User: The target is shikimate kinase AroL from Fundidesulfovibrio.

Target sequence: MAVSPDKNIYLVGPRACGKTTIGRKLAQALGRPFMDLDEEFVETTGRTIADVVETEGWEGFRELETAVLAAVAETPGNVVATGGGVVLKARNRELLGGGVVVYLQADPDKVVARLMAELMPEQRPALTDLSLEDEVRKTVLEREPYYMAVAQLVAPDAPLEELTARLTQELTNWQE

Starting nanobody sequence: EVQLVESGGGLVQAGGSLRLSCVASGITLSRFRIAWYRQPPGNERDWVATILNHHTFYADSVKGRFTVSRDNAKNTLYLQMNSLEPEDTATYYCWDKDYKIWGQGTLVTVSS

This is the structural model for those sequences.
């Protein structure tokens, strides 16, 4: 059975795991609207995430993120790409549990490689910054229990087209 | 066709109040996902407030002075504006997030 049209499908996972790109493709394949929670945050609050963090800290951002997520949870039928840290608050995990949660696992080494590829080529260090790599790995590992706690479908890291096709099949043949 | 029509604007002295209306026509809104924006003369549109069903969000500049409410039976969103200041002078627009449409706007002028 396909996922109920009354439920949102949430994509969770670390930064650079492809939530937005896969989310848009998945939404199209499922005939559902797509929503990016970070974009929704900006549209709803009129503020960038950077501005909120700078002026009110991460705690202030997380409070607003919870409020926006609560409103999104009342708007059913979407595929929703979430921020990498959305799972850190218990209230957010409760809200996500009202839908179908897909954890897009990311190999920490691949996350580091993707982030390093975003740097300008002439600014790439000849040696990788091991402190940066270690921080990315630490963050992925620290958040893993939270991603696993909310996930009903865990998708191992794979090329985007292959992953999208498998998720589409899984969510079309969903068993509650 | 979905249309949004704002009304209730006008001239008011600083410290005064106005209530703006945003009426949806062409459909019955089952969920309100609507934002108020304002465009001061010669400037870009600035976000004022958003309603997502029953959740409301306000720009810092209007918190405590402006209140959004809805009337489902009239298919109408309200913006109650109290303690108006000259810097609140703008054309006010509502924007529906689902249909991605703007209203025509209603002018509010706050004199000192």
């Amino acid at each position: 059975m396909a996922v109920s049209p009354d439920k949102n499908i949430y994509l969770v996972g670390p930064r650079a795991c492809g939530k937005t790109t896969i989310g848009r493709k998945l939404a199209q394949a499922l005939g559902r609207p797509f929503m990016d929670l970070d974009e929704e945050f900006v549209e709803t609050t009129g503020r960038t995430i950077a501005d909120v963090v700078e002026t009110e800290g991460w705690e202030g951002f997380r409070e607003l993120e919870t409020a926006v997520l609560a409103a999104v949870a009342e708007t059913p039928g979407n595929v929703v790409a979430t921020g990498g840290g959305v799972v850190l608050k218990a209230r957010n995990r409760e809200l996500l549990g009202g839908g179908v949660v897909v954890y897009l696992q990311a190999d920490p080494d691949k996350v580091v490689a993707r982030l390093m590829a975003e740097l300008m080529p002439e600014q790439r260090p000849a040696l990788t910054d091991l402190s940066l790599e270690d921080e990315v790995r630490k963050t992925v590992l620290e958040r893993e229990p939270y991603y696993m706690a909310v996930a009903q479908l865990v998708a191992p890291d794979a090329p985007l087209e292959e992953l999208t096709a498998r998720l589409t099949q899984e969510l079309t043949n969903w068993q509650e | 066709e979905v249309q949004l029509v704002e009304s209730g604007g006008g001239l008011v002295q600083a410290g005064g109040s106005l209530r703006l209306s945003c009426v949806a026509s062409g459909i019955t809104l089952s969920r309100f996902r609507i934002a108020w924006y304002r465009q001061p003369p010669g400037n870009e549109r600035d976000w004022v407030a958003t309603i997502l069903n029953h959740h409301t969000f306000y720009a810092d500049s209007v918190k405590g002075r402006f209140t959004v409410s809805r009337d489902n039976a009239k298919n109408t969103l309200y913006l109650q504006m109290n303690s108006l200041e000259p810097e609140d002078t703008a054309t006010y627009y509502c924007w529906d997030k689902d249909y991605k449409i703007w209203g025509q706007g209603t002018l509010v002028t706050v004199s000192s």

Advisor: All structures and binding effects here are computed predictions, not experimental measurements.

User: Numbering each chain sequentially, the first candidate changes the binder's Arg33 to Lys in CDR1. What does that do to affinity?

Advisor: Arg33 has no assignable contacts, because the starting design cannot be placed reliably on the target. The substitution lowers predicted affinity, so the start remains the parent, the design to beat. The candidate's placement is also uncertain, leaving no structural explanation.

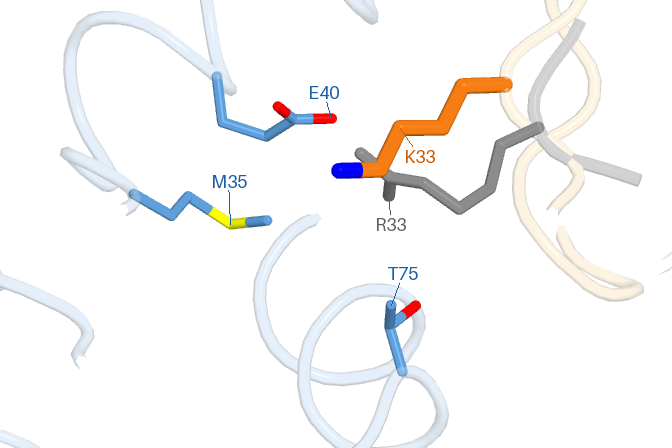
Arg33 to Lys, with the old side chain gray, the new one orange, and target Met35, Glu40 and Thr75 blue. Each close-up shows one of several predicted models, with close polar atoms joined by dashes; only those that persist from model to model count as bonds in the text.

User: How would you categorise Lys100 to Arg in CDR3: affinity-enhancing, reducing or neutral?

Advisor: Lys100 likewise has no dependable contacts. The substitution is predicted to enhance affinity and is carried forward. Arg100 forms a salt bridge with target Glu43, and its broad guanidinium group may help settle the binder against this acidic helix.

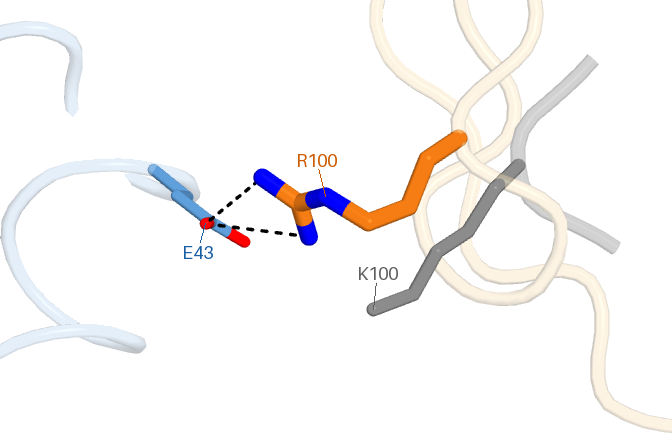
Lys100 to Arg, with target Glu43.

User: Would Leu52 to Phe in CDR2 disrupt binding?

Advisor: Leu52 rests against target Thr44 and Ala71. The substitution enhances predicted binding, giving a new parent. Phe52 touches target Glu40, Ala71 and Val72, although binder His55 loses contact with target Glu74. The larger ring probably fills this partly nonpolar patch better.

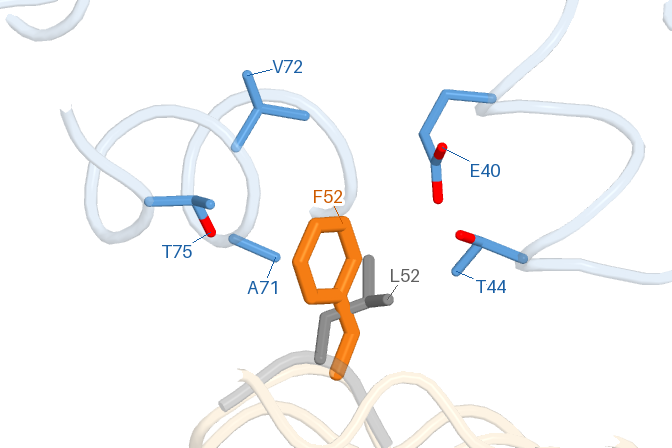
Leu52 to Phe, with target Glu40, Thr44, Ala71, Val72 and Thr75.

User: Does Phe57 to Tyr in CDR2 weaken or strengthen the association?

Advisor: Phe57 lies against target Thr44, Ala67 and Val68. Tyrosine greatly weakens the modelled association, and the parent stays. No reliable binding arrangement emerges, perhaps because this mostly nonpolar site cannot accommodate an added hydroxyl.

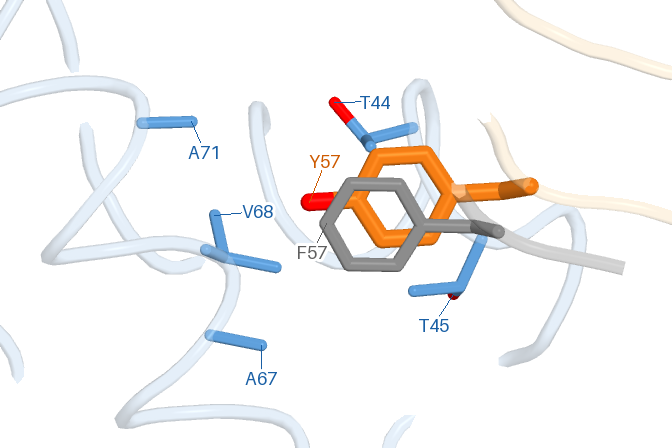
Phe57 to Tyr, with target Thr44, Ala67 and Val68.

User: Does combining Arg33 to Lys with His54 to Ser in CDR2 leave less affinity than the parent has?

Advisor: Arg33 forms a salt bridge with target Glu40, while His54 only grazes target Glu74. This candidate holds more predicted affinity, and both substitutions are kept. Lys33 pairs with target Glu40 and Glu43. Ser54 hydrogen-bonds to target Glu74 through backbone and side chain, and binder Asn53 now touches that glutamate too. Lys33 alone fares worse in the starting design, so serine may supply the gain, but the differing parents leave that unsettled.

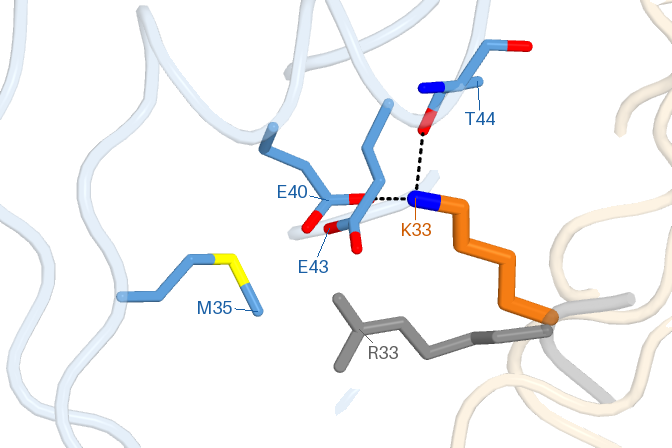
Arg33 to Lys, with target Met35, Glu40, Glu43 and Thr44.

User: Would Asn53 to Pro with Ser54 to Val count as affinity maturation?

Advisor: In CDR2, Asn53 hydrogen-bonds to the target's Ala71 backbone and Thr75 and touches Glu74, Ser54's bonding partner. The pair sharply erodes predicted affinity and is dropped. Pro53 touches target Glu74 and Thr75 without those bonds, while Val54 contacts Glu74 and keeps only the backbone bond. Binder Thr50 also loses its bond to the target's Thr44 backbone. Nonpolar contact seems a poor replacement for this network.

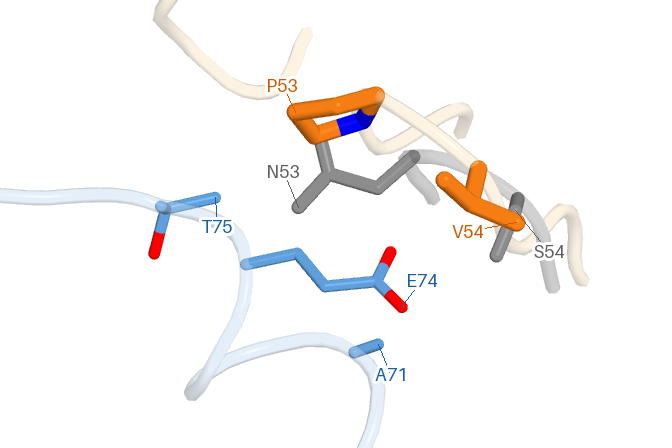
Asn53 to Pro and Ser54 to Val, with target Ala71, Glu74 and Thr75.

User: What does Asn53 to Leu alone do to affinity?

Advisor: Asn53 again engages target Ala71, Glu74 and Thr75. Leucine lowers predicted affinity greatly, so asparagine stays. Leu53 touches only Glu74, and binder Ser54 loses its backbone bond to that target residue. Since leucine is similar in size, the polar amide is probably what matters.

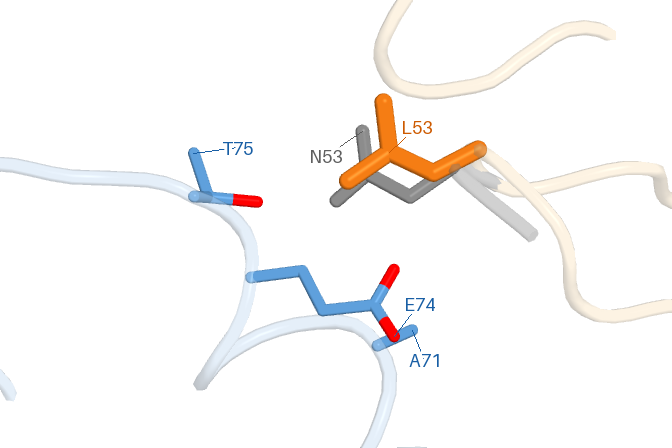
Asn53 to Leu, with target Ala71, Glu74 and Thr75.

User: How would you categorise Phe32 to Tyr in CDR1 together with Phe52 to Trp?

Advisor: Phe32 has no consistent target contact, while Phe52 meets target Glu40, Thr44, Ala71 and Val72. The pair is computed to be strongly affinity-reducing and is discarded. Tyr32 finds no steady partner. Trp52 trades target Thr44 for Met35 and bonds to Thr75, and binder His55 touches target Glu74. However, binder Asn53 and Ser54 lose bonds to target Ala71 and Glu74 respectively, suggesting that the bulky indole displaces the loop, though neither substitution is tested alone.

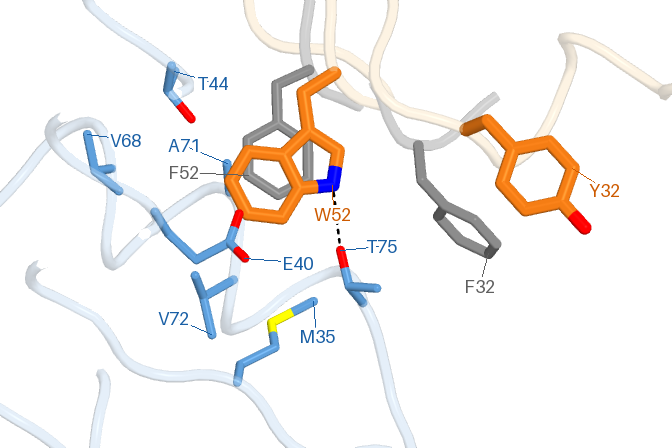
Phe52 to Trp and Phe32 to Tyr, with target Met35, Glu40, Ala71, Val72 and Thr75.

User: Would Phe52 to Ile with Ser54 to Asn disrupt binding?

Advisor: Phe52 covers the patch around target Ala71 and Val72, and Ser54 bonds to target Glu74. Predicted binding is severely disrupted, so the parent stands. The candidate has no trustworthy placement. Losing the ring or crowding Glu74 could each contribute.

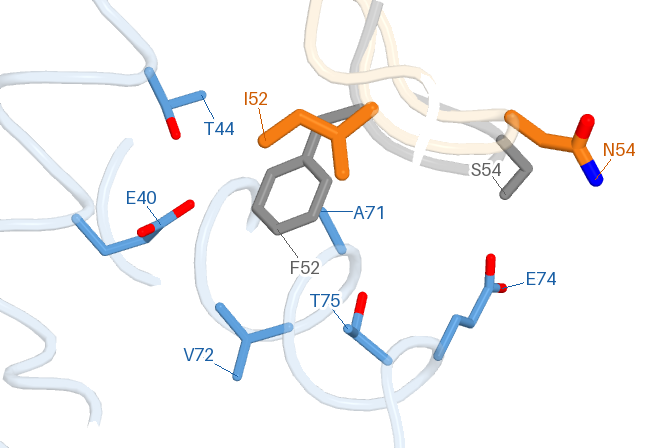
Phe52 to Ile and Ser54 to Asn, with target Glu40, Thr44, Ala71, Val72 and Glu74.

User: Does Lys33 to Arg with Phe52 to Arg weaken or strengthen the association?

Advisor: Lys33 pairs with target Glu40 and Glu43, beside the patch under Phe52. The modelled association is far weaker, and neither substitution is kept. No dependable complex emerges. Burying a charge against target Ala71 and Val72 may be costly, but Arg33 could share the blame.

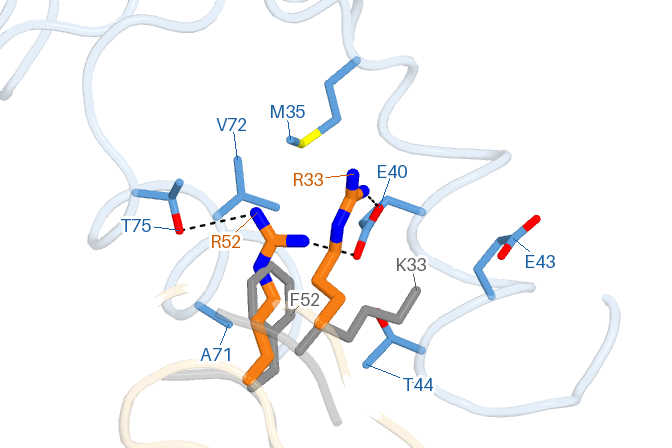
Phe52 to Arg and Lys33 to Arg, with target Glu40, Glu43, Ala71 and Val72.

User: Does Lys33 to Phe with Thr50 to Ser in CDR2 retain less affinity than the parent?

Advisor: Lys33 bridges target Glu40 and Glu43, while Thr50 rests on target Thr44 and bonds to its backbone. The candidate retains less predicted affinity and is set aside. Phe33 touches target Glu43 and Thr44 without charge pairing, Ser50 keeps only the hydrogen bond, and binder Phe52 leaves target Glu40. The missing charge and methyl group may both matter.

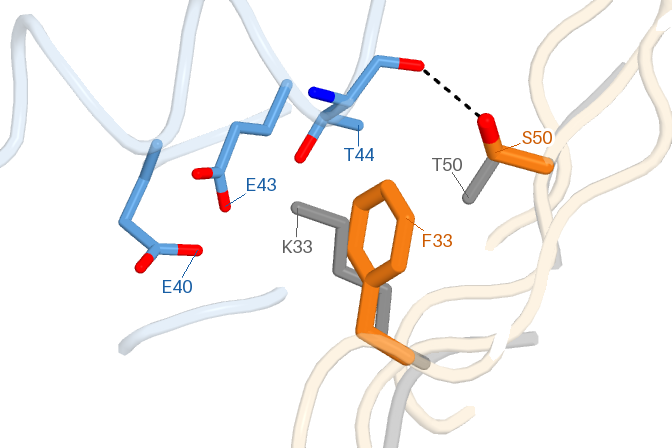
Lys33 to Phe and Thr50 to Ser, with target Glu40, Glu43 and Thr44.

User: Would Phe52 to His be an affinity-maturing substitution?

Advisor: Phe52 contacts target Glu40, Thr44, Ala71 and Val72. Histidine erodes predicted affinity, so phenylalanine stays. His52 reaches only target Ala71 and Val72, suggesting that a smaller, more polar ring spans the two helices less well.

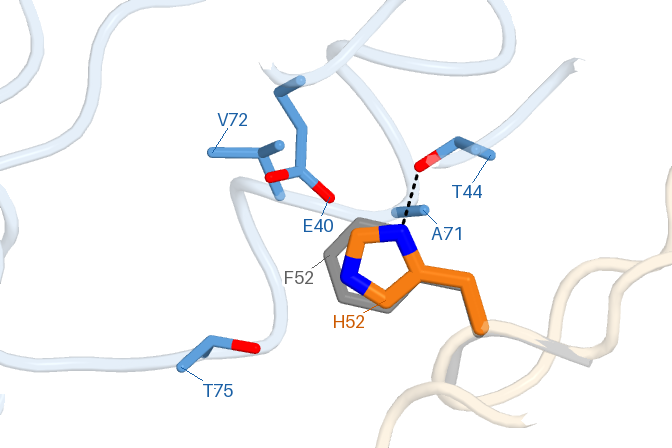
Phe52 to His, with target Glu40, Thr44, Ala71 and Val72.

User: What does Ile34 to Met in CDR1 do to affinity?

Advisor: Ile34 makes no lasting contact with the target. Methionine raises predicted affinity, and this becomes the parent. Met34 has no steady contact either, but binder Trp95 now meets target Glu43, while Phe52 leaves target Glu40. The effect may be indirect, and the contacts do not establish its cause.

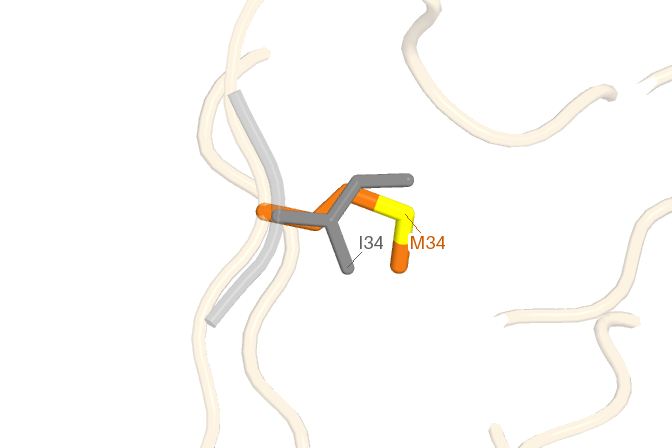
Ile34 to Met, with no target residue near enough to draw.

User: How would you categorise Phe32 to Asp with His55 to Tyr in CDR2?

Advisor: In this parent, Phe32 touches target Met35 and Thr75, while His55 lies on target Ala70 and Ala71 and bonds to Glu74. The pair is predicted to be affinity-enhancing, and both carry forward. Asp32 only brushes target Thr75. Tyr55 covers target Ala70, Ala71 and Glu74 without the hydrogen bond. Its larger ring may suit that helix face, but the two contributions cannot be separated.

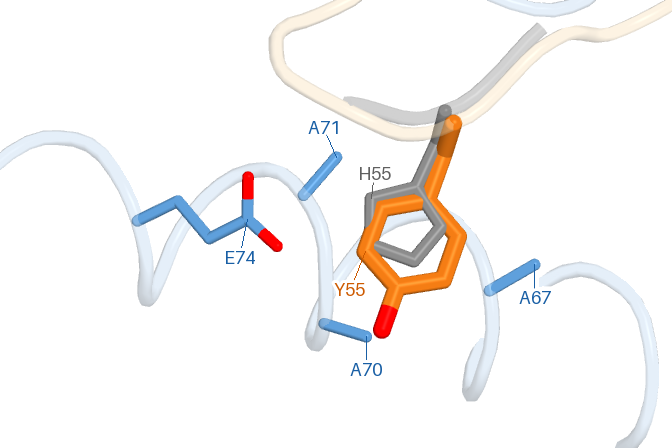
His55 to Tyr, with target Ala67, Ala70, Ala71 and Glu74.

User: Would Trp95 to Lys in CDR3 disrupt binding?

Advisor: Trp95 leans on target Glu43. Predicted binding is impaired, and the parent stays. Lys95 finds no steady partner. Despite some new contacts nearby, binder Lys97 and Arg100 lose salt bridges to target Glu40 and Glu43 respectively, and Lys33 loses a bond to target Thr44. Tryptophan may help position these charged neighbours.

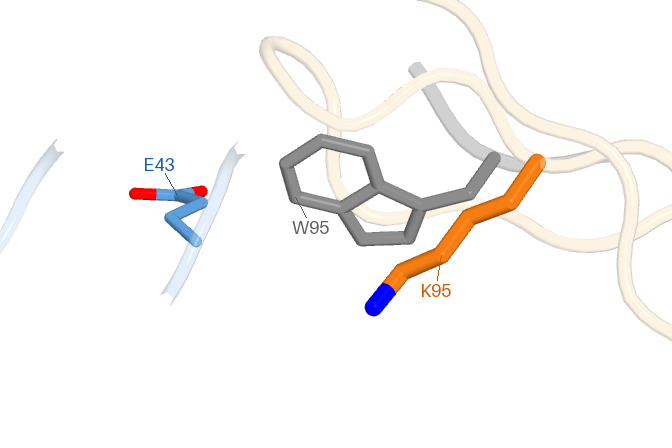
Trp95 to Lys, with target Glu43.

User: Does Trp95 to Arg weaken or strengthen the association?

Advisor: This replaces the same ring on target Glu43. It weakens the modelled association, so tryptophan remains. Arg95 makes no consistent contact, and the same salt bridges and hydrogen bond disappear. Shape apparently matters more here than another positive charge.

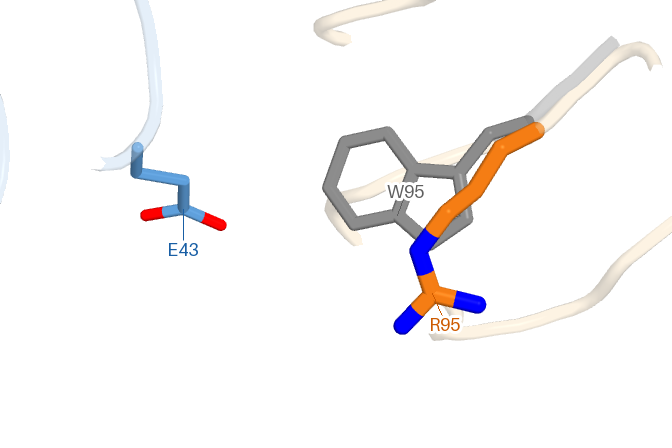
Trp95 to Arg, with target Glu43.

User: Does Phe52 to Val with Tyr55 to Trp retain less affinity than the parent?

Advisor: Phe52 now touches target Thr44, Ala71 and Val72, and Tyr55 covers target Ala70, Ala71 and Glu74. The candidate retains far less predicted affinity and is dropped. It cannot be placed reliably. Valine may be too short, tryptophan too bulky, or both.

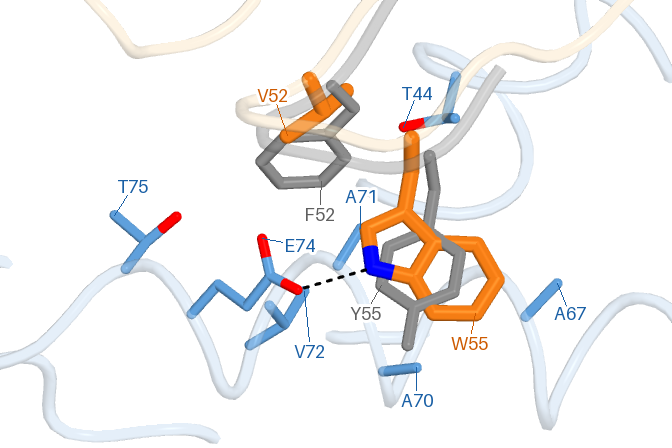
Tyr55 to Trp and Phe52 to Val, with target Thr44, Ala70, Ala71, Val72 and Glu74.

User: Would Phe52 to Leu count as affinity maturation?

Advisor: Phe52 spans target Thr44, Ala71 and Val72. Reverting erodes predicted affinity, so the parent stands. Leu52 touches only target Ala71. Binder Phe57 gains contact with target Leu64 and Ala71, but Lys97 loses its salt bridge to target Glu40. Phenylalanine beats leucine in both backgrounds, probably by filling this patch better.

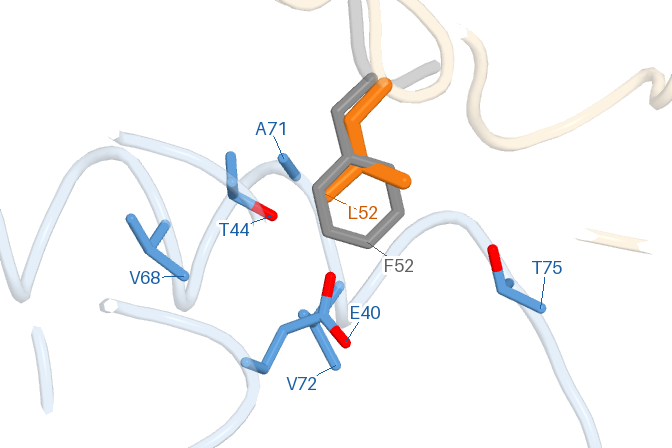
Phe52 to Leu, with target Glu40, Thr44, Ala71 and Val72.

User: Which design is best overall, and what does this target want from a binder?

Advisor: The best combines Phe32 to Asp, Arg33 to Lys, Ile34 to Met, Leu52 to Phe, His54 to Ser, His55 to Tyr and Lys100 to Arg. It is predicted to bind far better than the start, with a confidently modelled interface.

Final sequence: EVQLVESGGGLVQAGGSLRLSCVASGITLSRDKMAWYRQPPGNERDWVATIFNSYTFYADSVKGRFTVSRDNAKNTLYLQMNSLEPEDTATYYCWDKDYRIWGQGTLVTVSS

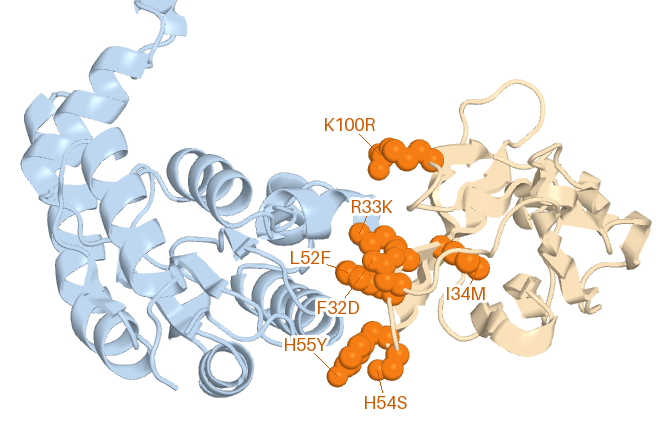
The final complex, with the target pale blue, the binder pale orange and side chains that differ from the start as orange spheres.

The predictions favor positive side chains at binder positions 33, 97 and 100 facing the target's Glu40 and Glu43 patch, with Trp95 alongside. In the modelled framework, Trp47 rests on target Thr44, Thr45 and Gly46, and Asp60 pairs with target Arg47, though it sits near the like-charged Glu56.

In CDR2, they favor fitted aromatic rings: Phe52 on target Thr44, Ala71 and Val72, Tyr55 on target Ala70, Ala71 and Glu74, and Phe57 on target Thr44, Ala67 and Val68. Small polar residues supply the hydrogen bonds, Thr50 to target Thr44, Asn53 to target Ala71 and Thr75, and Ser54 to target Glu74.

Single substitutions argue against tyrosine at binder position 57, leucine at 53, leucine or histidine at 52, and positive charge at 95. Paired substitutions warn, less decisively, against the other replacements tried for Phe52 and Ser54, and against removing Lys33's charge.